# Substitutions in a minibinder against ribosomal protein uS9

The site on small ribosomal subunit protein uS9 poses a mixed chemical problem: positively charged lysines and arginines lie beside exposed tryptophan and tyrosine rings, and a binder has to accommodate both. The binder here is a 63-residue minibinder with two helices. All structures and binding effects are computed, not measured.

Target sequence: MEKYYATGKRKTAVARVWVWQGEGNININKQTLDEYFGGLEEAKLKILYPLNLVGLNSKIDVYATVKGGGIMAQAEALRHGISKALVEYDPNLRATLKPLGLLSRDARAKERKKYGRKKARKSFQWSKR

Starting binder: PSREELEAMAARLDRREIELLRMIERVEAENPGGSPEGERLKRAAKRVDAAAEEVHNRIFNLL

This is the structural model for those sequences.
């Protein structure tokens, strides 16, 4: 079975995600979504969102590892990685996923700084400040 | 390289990537407008991430 890989990141959390055609099973750090996140429903909804958005929640299996960061950062890293892996699986999904910001990691760069105008990108902020 | 060797490489690369991300977080908090150290760390993190991706994919493809 062909598997599609991507890495997702949020703050210091890193998720490594593999997806393939399957039955909708999700495995995170060798646990189910409910086992790993427990009662943190917001986290679970974030992770399911890209799959539900593109209608693949019962058609794609997900295997992921996640390390680093806090638990909500891990959920966001997983969402990012799943979204990127879905684009590897079906490039046509980029048109749905990209406008919602699901393919870029959060650019809190502290948010940083700015473009526009004024500077070369030395201490880079990959999104607008 | 054997599966065990690849898994050891992957574990080292994962630890290094997380370490670099933590260092970047500290440097960015100290330098909100950016810094040469932060940029060097980001480049290193990108290299480690690419290496980790390759190794993890090789492990996964071994079944």
């Amino acid at each position: 079975m062909e598997k599609y890989y991507a890495t997702g990141k949020r703050k210091t959390a890193v998720a490594r995600v593999w997806v393939w055609q399957g039955e909708g099973n999700i495995n995170i750090n060798k646990q189910t979504l409910d086992e790993y996140f427990g009662g943190l429903e917001e986290a679970k909804l974030k992770i399911l969102y890209p799959l539900n958005l593109v209608g693949l929640n019962s058609k794609i299996d997900v295997y992921a590892t996640v390390k680093g960061g806090g638990i909500m950062a891990q959920a966001e890293a997983l969402r990012h990685g799943i979204s990127k892996a879905l684009v590897e699986y079906d490039p046509n999904l980029r048109a749905t996923l990209k406008p919602l910001g699901l393919l870029s990691r959060d650019a809190r760069a502290k948010e940083r700084k700015k473009y526009g105008r004024k500077k070369a990108r030395k201490s880079f902020q990959w999104s607008k400040r | 390289p054997s599966r065990e060797e690849l898994e050891a490489m992957a574990a080292r690369l994962d630890r290094r990537e997380i370490e670099l991300l933590r260092m970047i977080e500290r440097v960015e908090a100290e330098n909100p407008g950016g810094s040469p150290e932060g940029e060097r760390l980001k480049r290193a993190a990108k290299r480690v991430d690419a290496a980790a991706e390759e190794v993890h994919n090789r492990i996964f493809n071994l079944l």

Each design is made from and compared with the reference, the best binder so far. Substitutions are always in the binder and carry forward only when a design becomes the reference.

Design 1. N57D replaces a helix 2 asparagine that hydrogen-bonds to target W18. This binder is predicted to underperform the reference. No reliable complex emerges, but a charged carboxylate may suit the tryptophan's surroundings less well than a neutral amide.

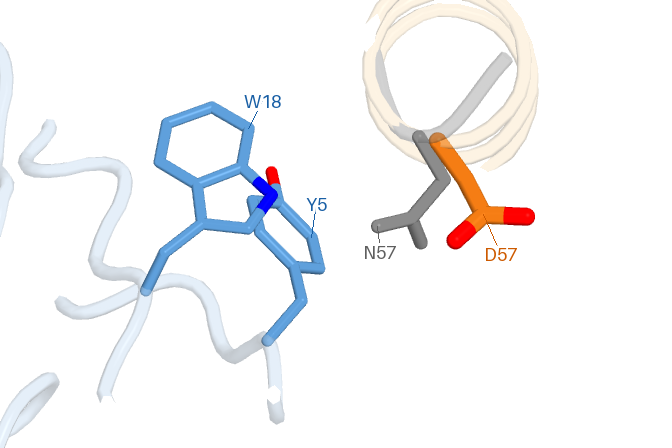
N57D overlaid on the reference pose near target Y5 and W18, with the old side chain gray, the new one orange and target residues blue. These views use one predicted model apiece and draw its polar contacts as dashes; the text goes by what most predictions agree on, which may be fewer bonds.

Design 2. F60R replaces a phenylalanine, late in helix 2, that rests against target K3, W18, W20 and Y63. Predicted binding goes down. The binder cannot be placed with confidence; arginine probably sacrifices ring packing while bringing positive charge near target K3.

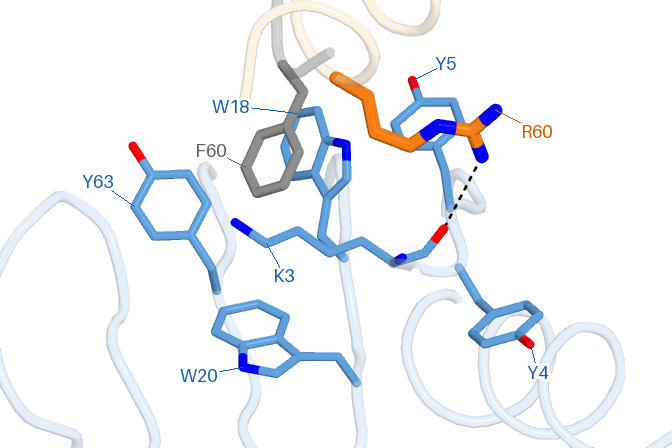
F60R with target K3, W18, W20 and Y63.

Design 3. S35E changes a loop residue with no lasting target contact, and F60L changes the ring lying against the target's aromatic cluster. Together they appear to disfavor modelled binding. The new contacts are uncertain. Leucine may cover the cluster less fully, although the two effects cannot be separated.

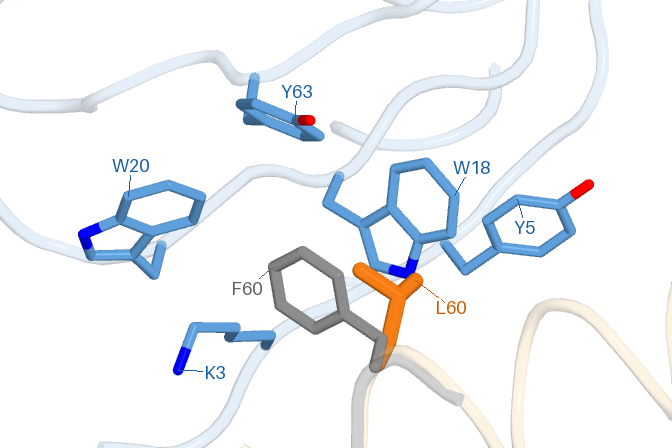
F60L overlaid on the reference pose, with target K3, W18, W20 and Y63.

Design 4. E25R replaces a helix 1 residue that grazes target T12, while D49E lengthens a helix 2 acid paired with target K9. The sequence is predicted to bind about as tightly as the reference, which stays. In a shifted pose, R25 lies against target K11 and binder I18 reaches target G68. E49 keeps the salt bridge and hydrogen-bonds to target T7, suggesting that either acid can serve here.

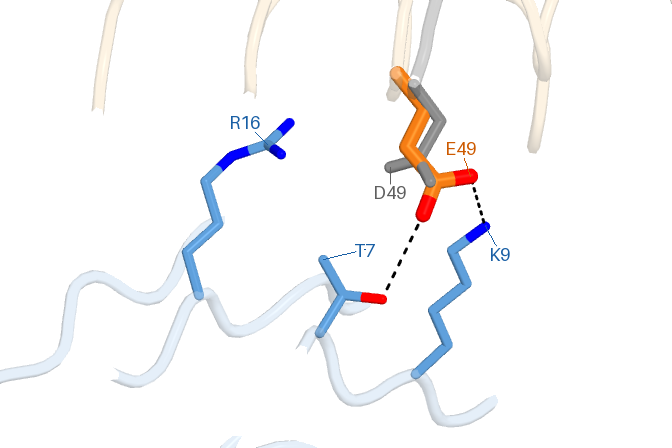
D49E with target T7, K9 and R16.

Design 5. D49V puts a branched hydrocarbon in place of the acid that pairs with target K9. In short, the prediction is far worse. No dependable pose is found, and the likely cost is the loss of the lysine's countercharge.

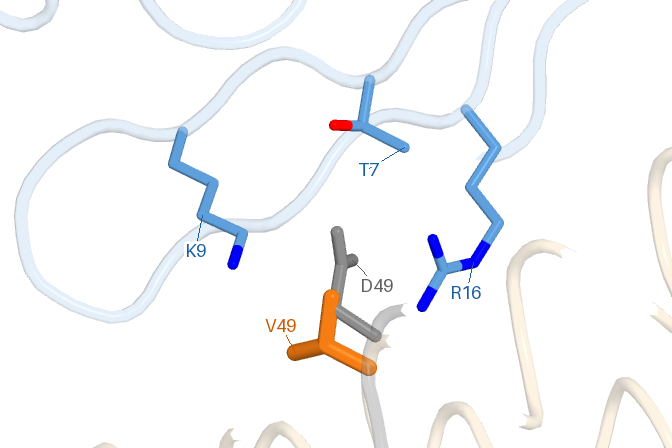
D49V with target T7, K9 and R16.

Design 6. G34Q adds a side chain at a loop position with no persistent target contact. This binder is predicted to outbind the reference and takes its place. Q34 makes no persistent contact either, so the interface does not explain the gain.

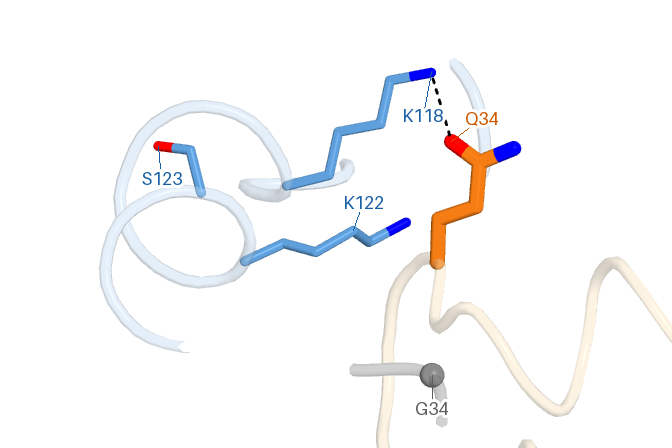
G34Q with target K118, K122 and S123.

Design 7. H56F replaces a helix 2 histidine that hydrogen-bonds to target R16 and lies against it and W18; F60P replaces the ring on the aromatic cluster. Computed binding drops. F56 keeps the packing without the hydrogen bond, and P60 has no stable contact, though binder L62 and L63 now reach target Y63 and W20, respectively. The lost bond, the lost ring or proline's tendency to disrupt helices could each contribute.

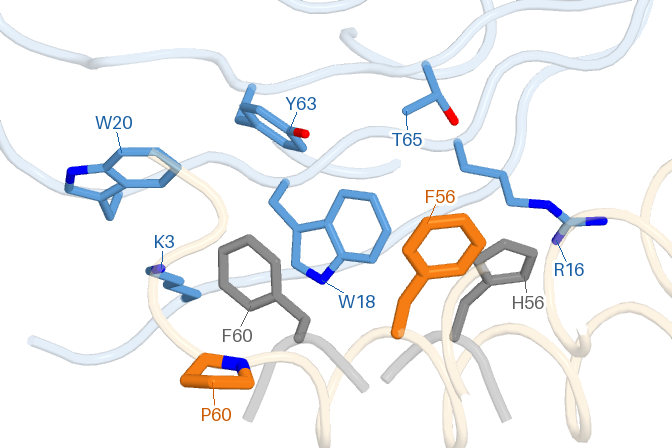
H56F and F60P with target R16, W18, W20 and Y63.

Design 8. E17K reverses the charge of a helix 1 residue that forms salt bridges with target K9 and R16 and touches V14. Q34F changes the loop residue that has no regular partner. The pair appears to strongly disfavor predicted binding. With no trustworthy pose, repulsion between K17 and the basic target is plausible, but Q34F may share the blame.

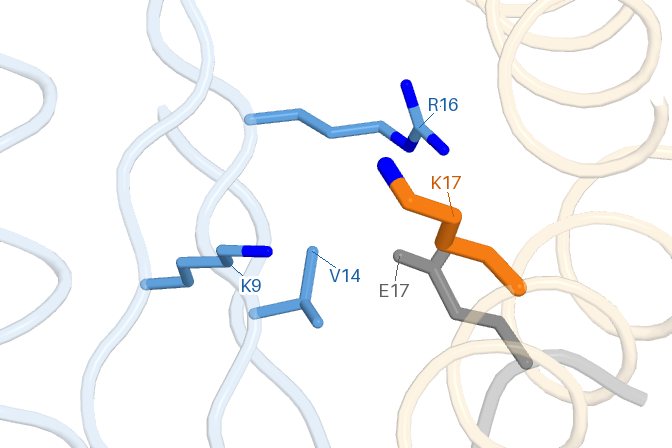
E17K with target K9, V14 and R16.

Design 9. L21T replaces a helix 1 leucine that leans on target T12. The sequence is predicted to bind far more loosely. Its placement is unresolved; threonine is shorter, more polar and less suited to helices, so both packing and helix stability may suffer.

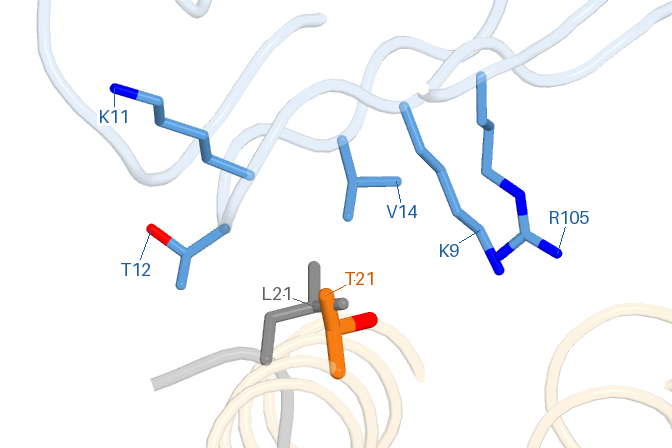
L21T with target K11, T12 and V14.

Design 10. A52S adds a hydroxyl to a helix 2 alanine that only brushes target R16. In a word, the computed outcome is worse. S52 does hydrogen-bond to that arginine, but the bond may not repay the cost of shedding water and losing a helix-favoring alanine.

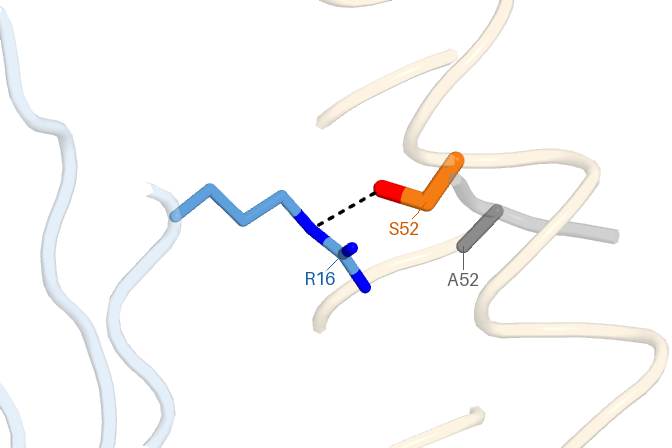
A52S with target R16.

Design 11. N57D, now in a binder carrying Q34, again replaces the amide bonded to target W18. The binder is expected to underperform the reference. It has no convincing pose, consistent with a preference for the neutral amide whichever of the two loops is present.

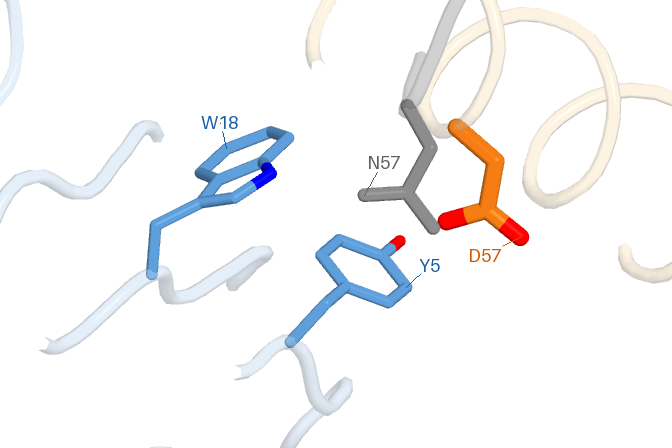
N57D with target Y5 and W18.

Design 12. F60V puts a small branched residue where the ring meets target K3, W18, W20 and Y63. Predicted binding falls sharply. No clear arrangement results, and valine is probably too short to span the cluster. Hydrophobicity alone seems insufficient here.

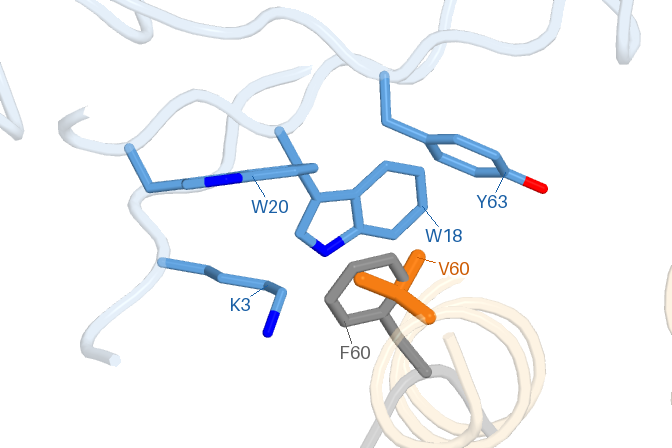
F60V with target K3, W18, W20 and Y63.

Design 13. E17M and E25L remove two helix 1 acids: the first bridges target K9 and R16 and touches V14, and the second skims target K11 and T12. Together they appear to strongly favor modelled binding, and this design becomes the reference. M17 lies against target K9 and L25 against target K11. Nonpolar contact with the lysines' hydrocarbon stems may outweigh the lost salt bridges, without the repulsion expected of K17. Neither substitution can be credited alone.

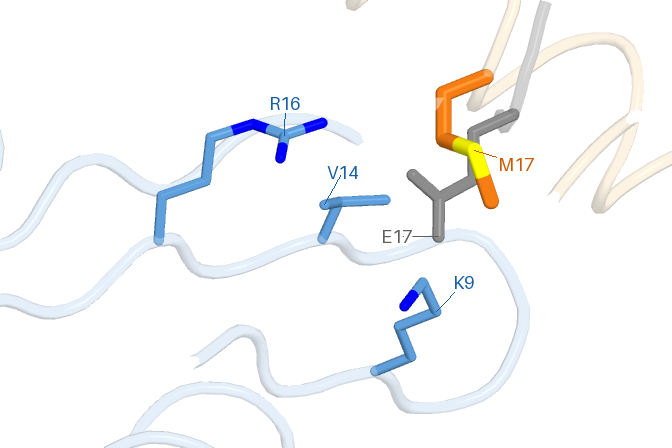
E17M with target K9, V14 and R16.

Design 14. E53D shortens a helix 2 acid that rests on target Y5. The sequence is predicted to bind more tightly and becomes the reference. D53 keeps that contact, adding a hydrogen bond to target Y5 and a salt bridge to R16. Binder L21 and A45 now meet target W126, and binder N57 meets target Y5. The shorter side chain probably holds its carboxylate where both partners can reach it.

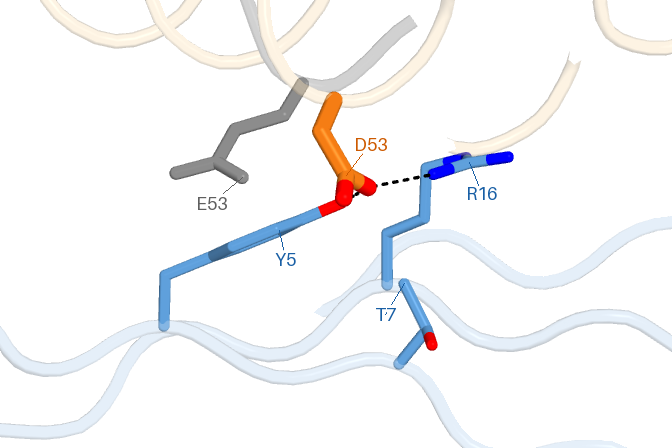
E53D with target Y5, T7 and R16.

Design 15. Q34G restores the loop glycine, replacing a glutamine with no lasting target contact. The prediction is roughly neutral, so Q34 stays. G34 also lacks a partner, while the pose shifts and binder L21 and A45 lose target W126. Glutamine's earlier advantage may depend on the rest of the sequence.

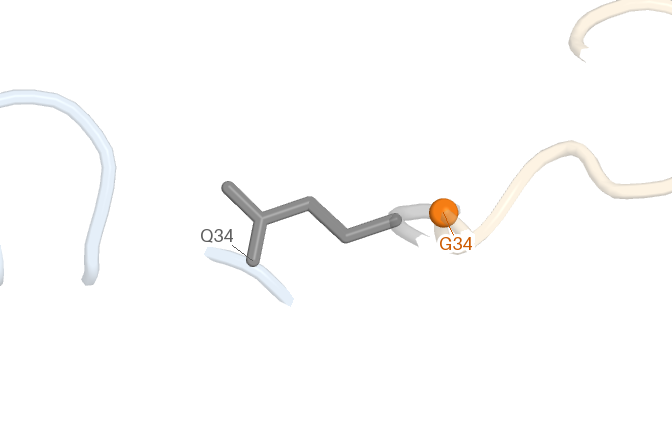
Q34G, with the earlier binder overlaid on the new pose and no target residue near enough to draw.

Design 16. R47A trims a helix 2 arginine that does not consistently touch the target. The binder is predicted to roughly match the reference, which is kept. A47 has no regular contact either, and binder A45 loses target W126, suggesting that neither this contact nor the arginine matters much.

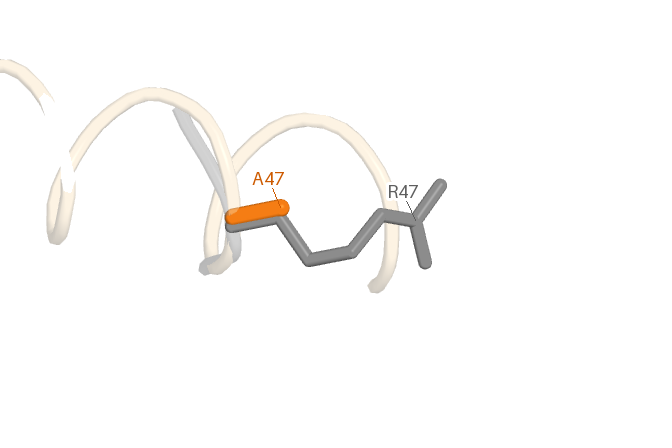
R47A, with no target residue near enough to draw.

Design 17. D49A removes the acid now bridging target K9 and R16, and F60R replaces the ring on the aromatic cluster. Computed binding goes down steeply. No credible pose remains. Losing both charge pairing and ring packing is the likely cause, though their shares are unknown.

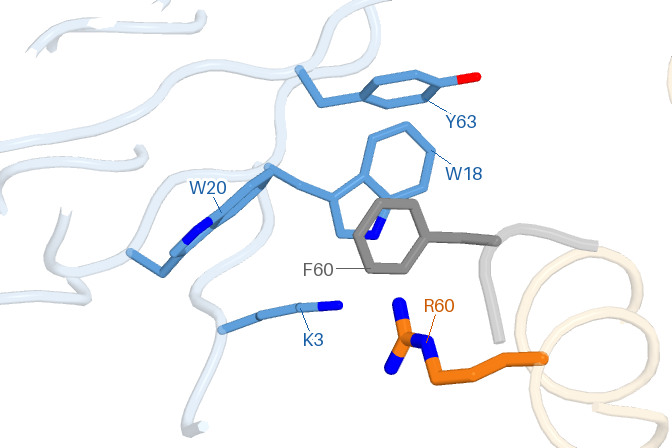
F60R overlaid on the reference pose, with target K3, W18, W20 and Y63.

The best binder overall is design 14, which carries E17M, E25L, G34Q and E53D. Its interface is confidently modelled, and it is predicted to bind far better than the start.

Final binder: PSREELEAMAARLDRRMIELLRMILRVEAENPGQSPEGERLKRAAKRVDAAADEVHNRIFNLL

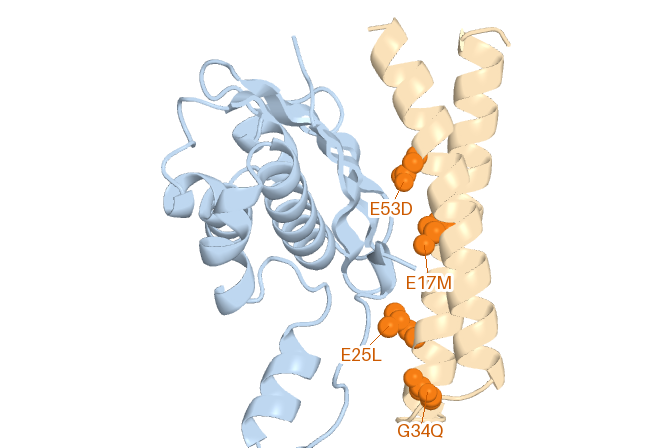
The final complex, with the target pale blue, the binder pale orange and side chains that differ from the start as orange spheres.

The predictions favor a binder that combines well-placed acids with nonpolar packing. On helix 2, they favor an acid at 49 facing target K9 and R16, and aspartate at 53 reaching target Y5 and R16. The target's aromatic cluster is best served by phenylalanine at 60 and neutral asparagine at 57, with histidine retained at 56. On helix 1, they favor leucine at 21 against target T12 and, as a pair, methionine at 17 and leucine at 25 against the target's lysines. Binder D14 bridges target R16 and K67, and I18 contacts target K67 and G68, but neither is varied.

The predictions argue against smaller or charged replacements for F60, an uncharged residue at 49, aspartate at 57, threonine at 21, serine at 52 and, less certainly, lysine at 17.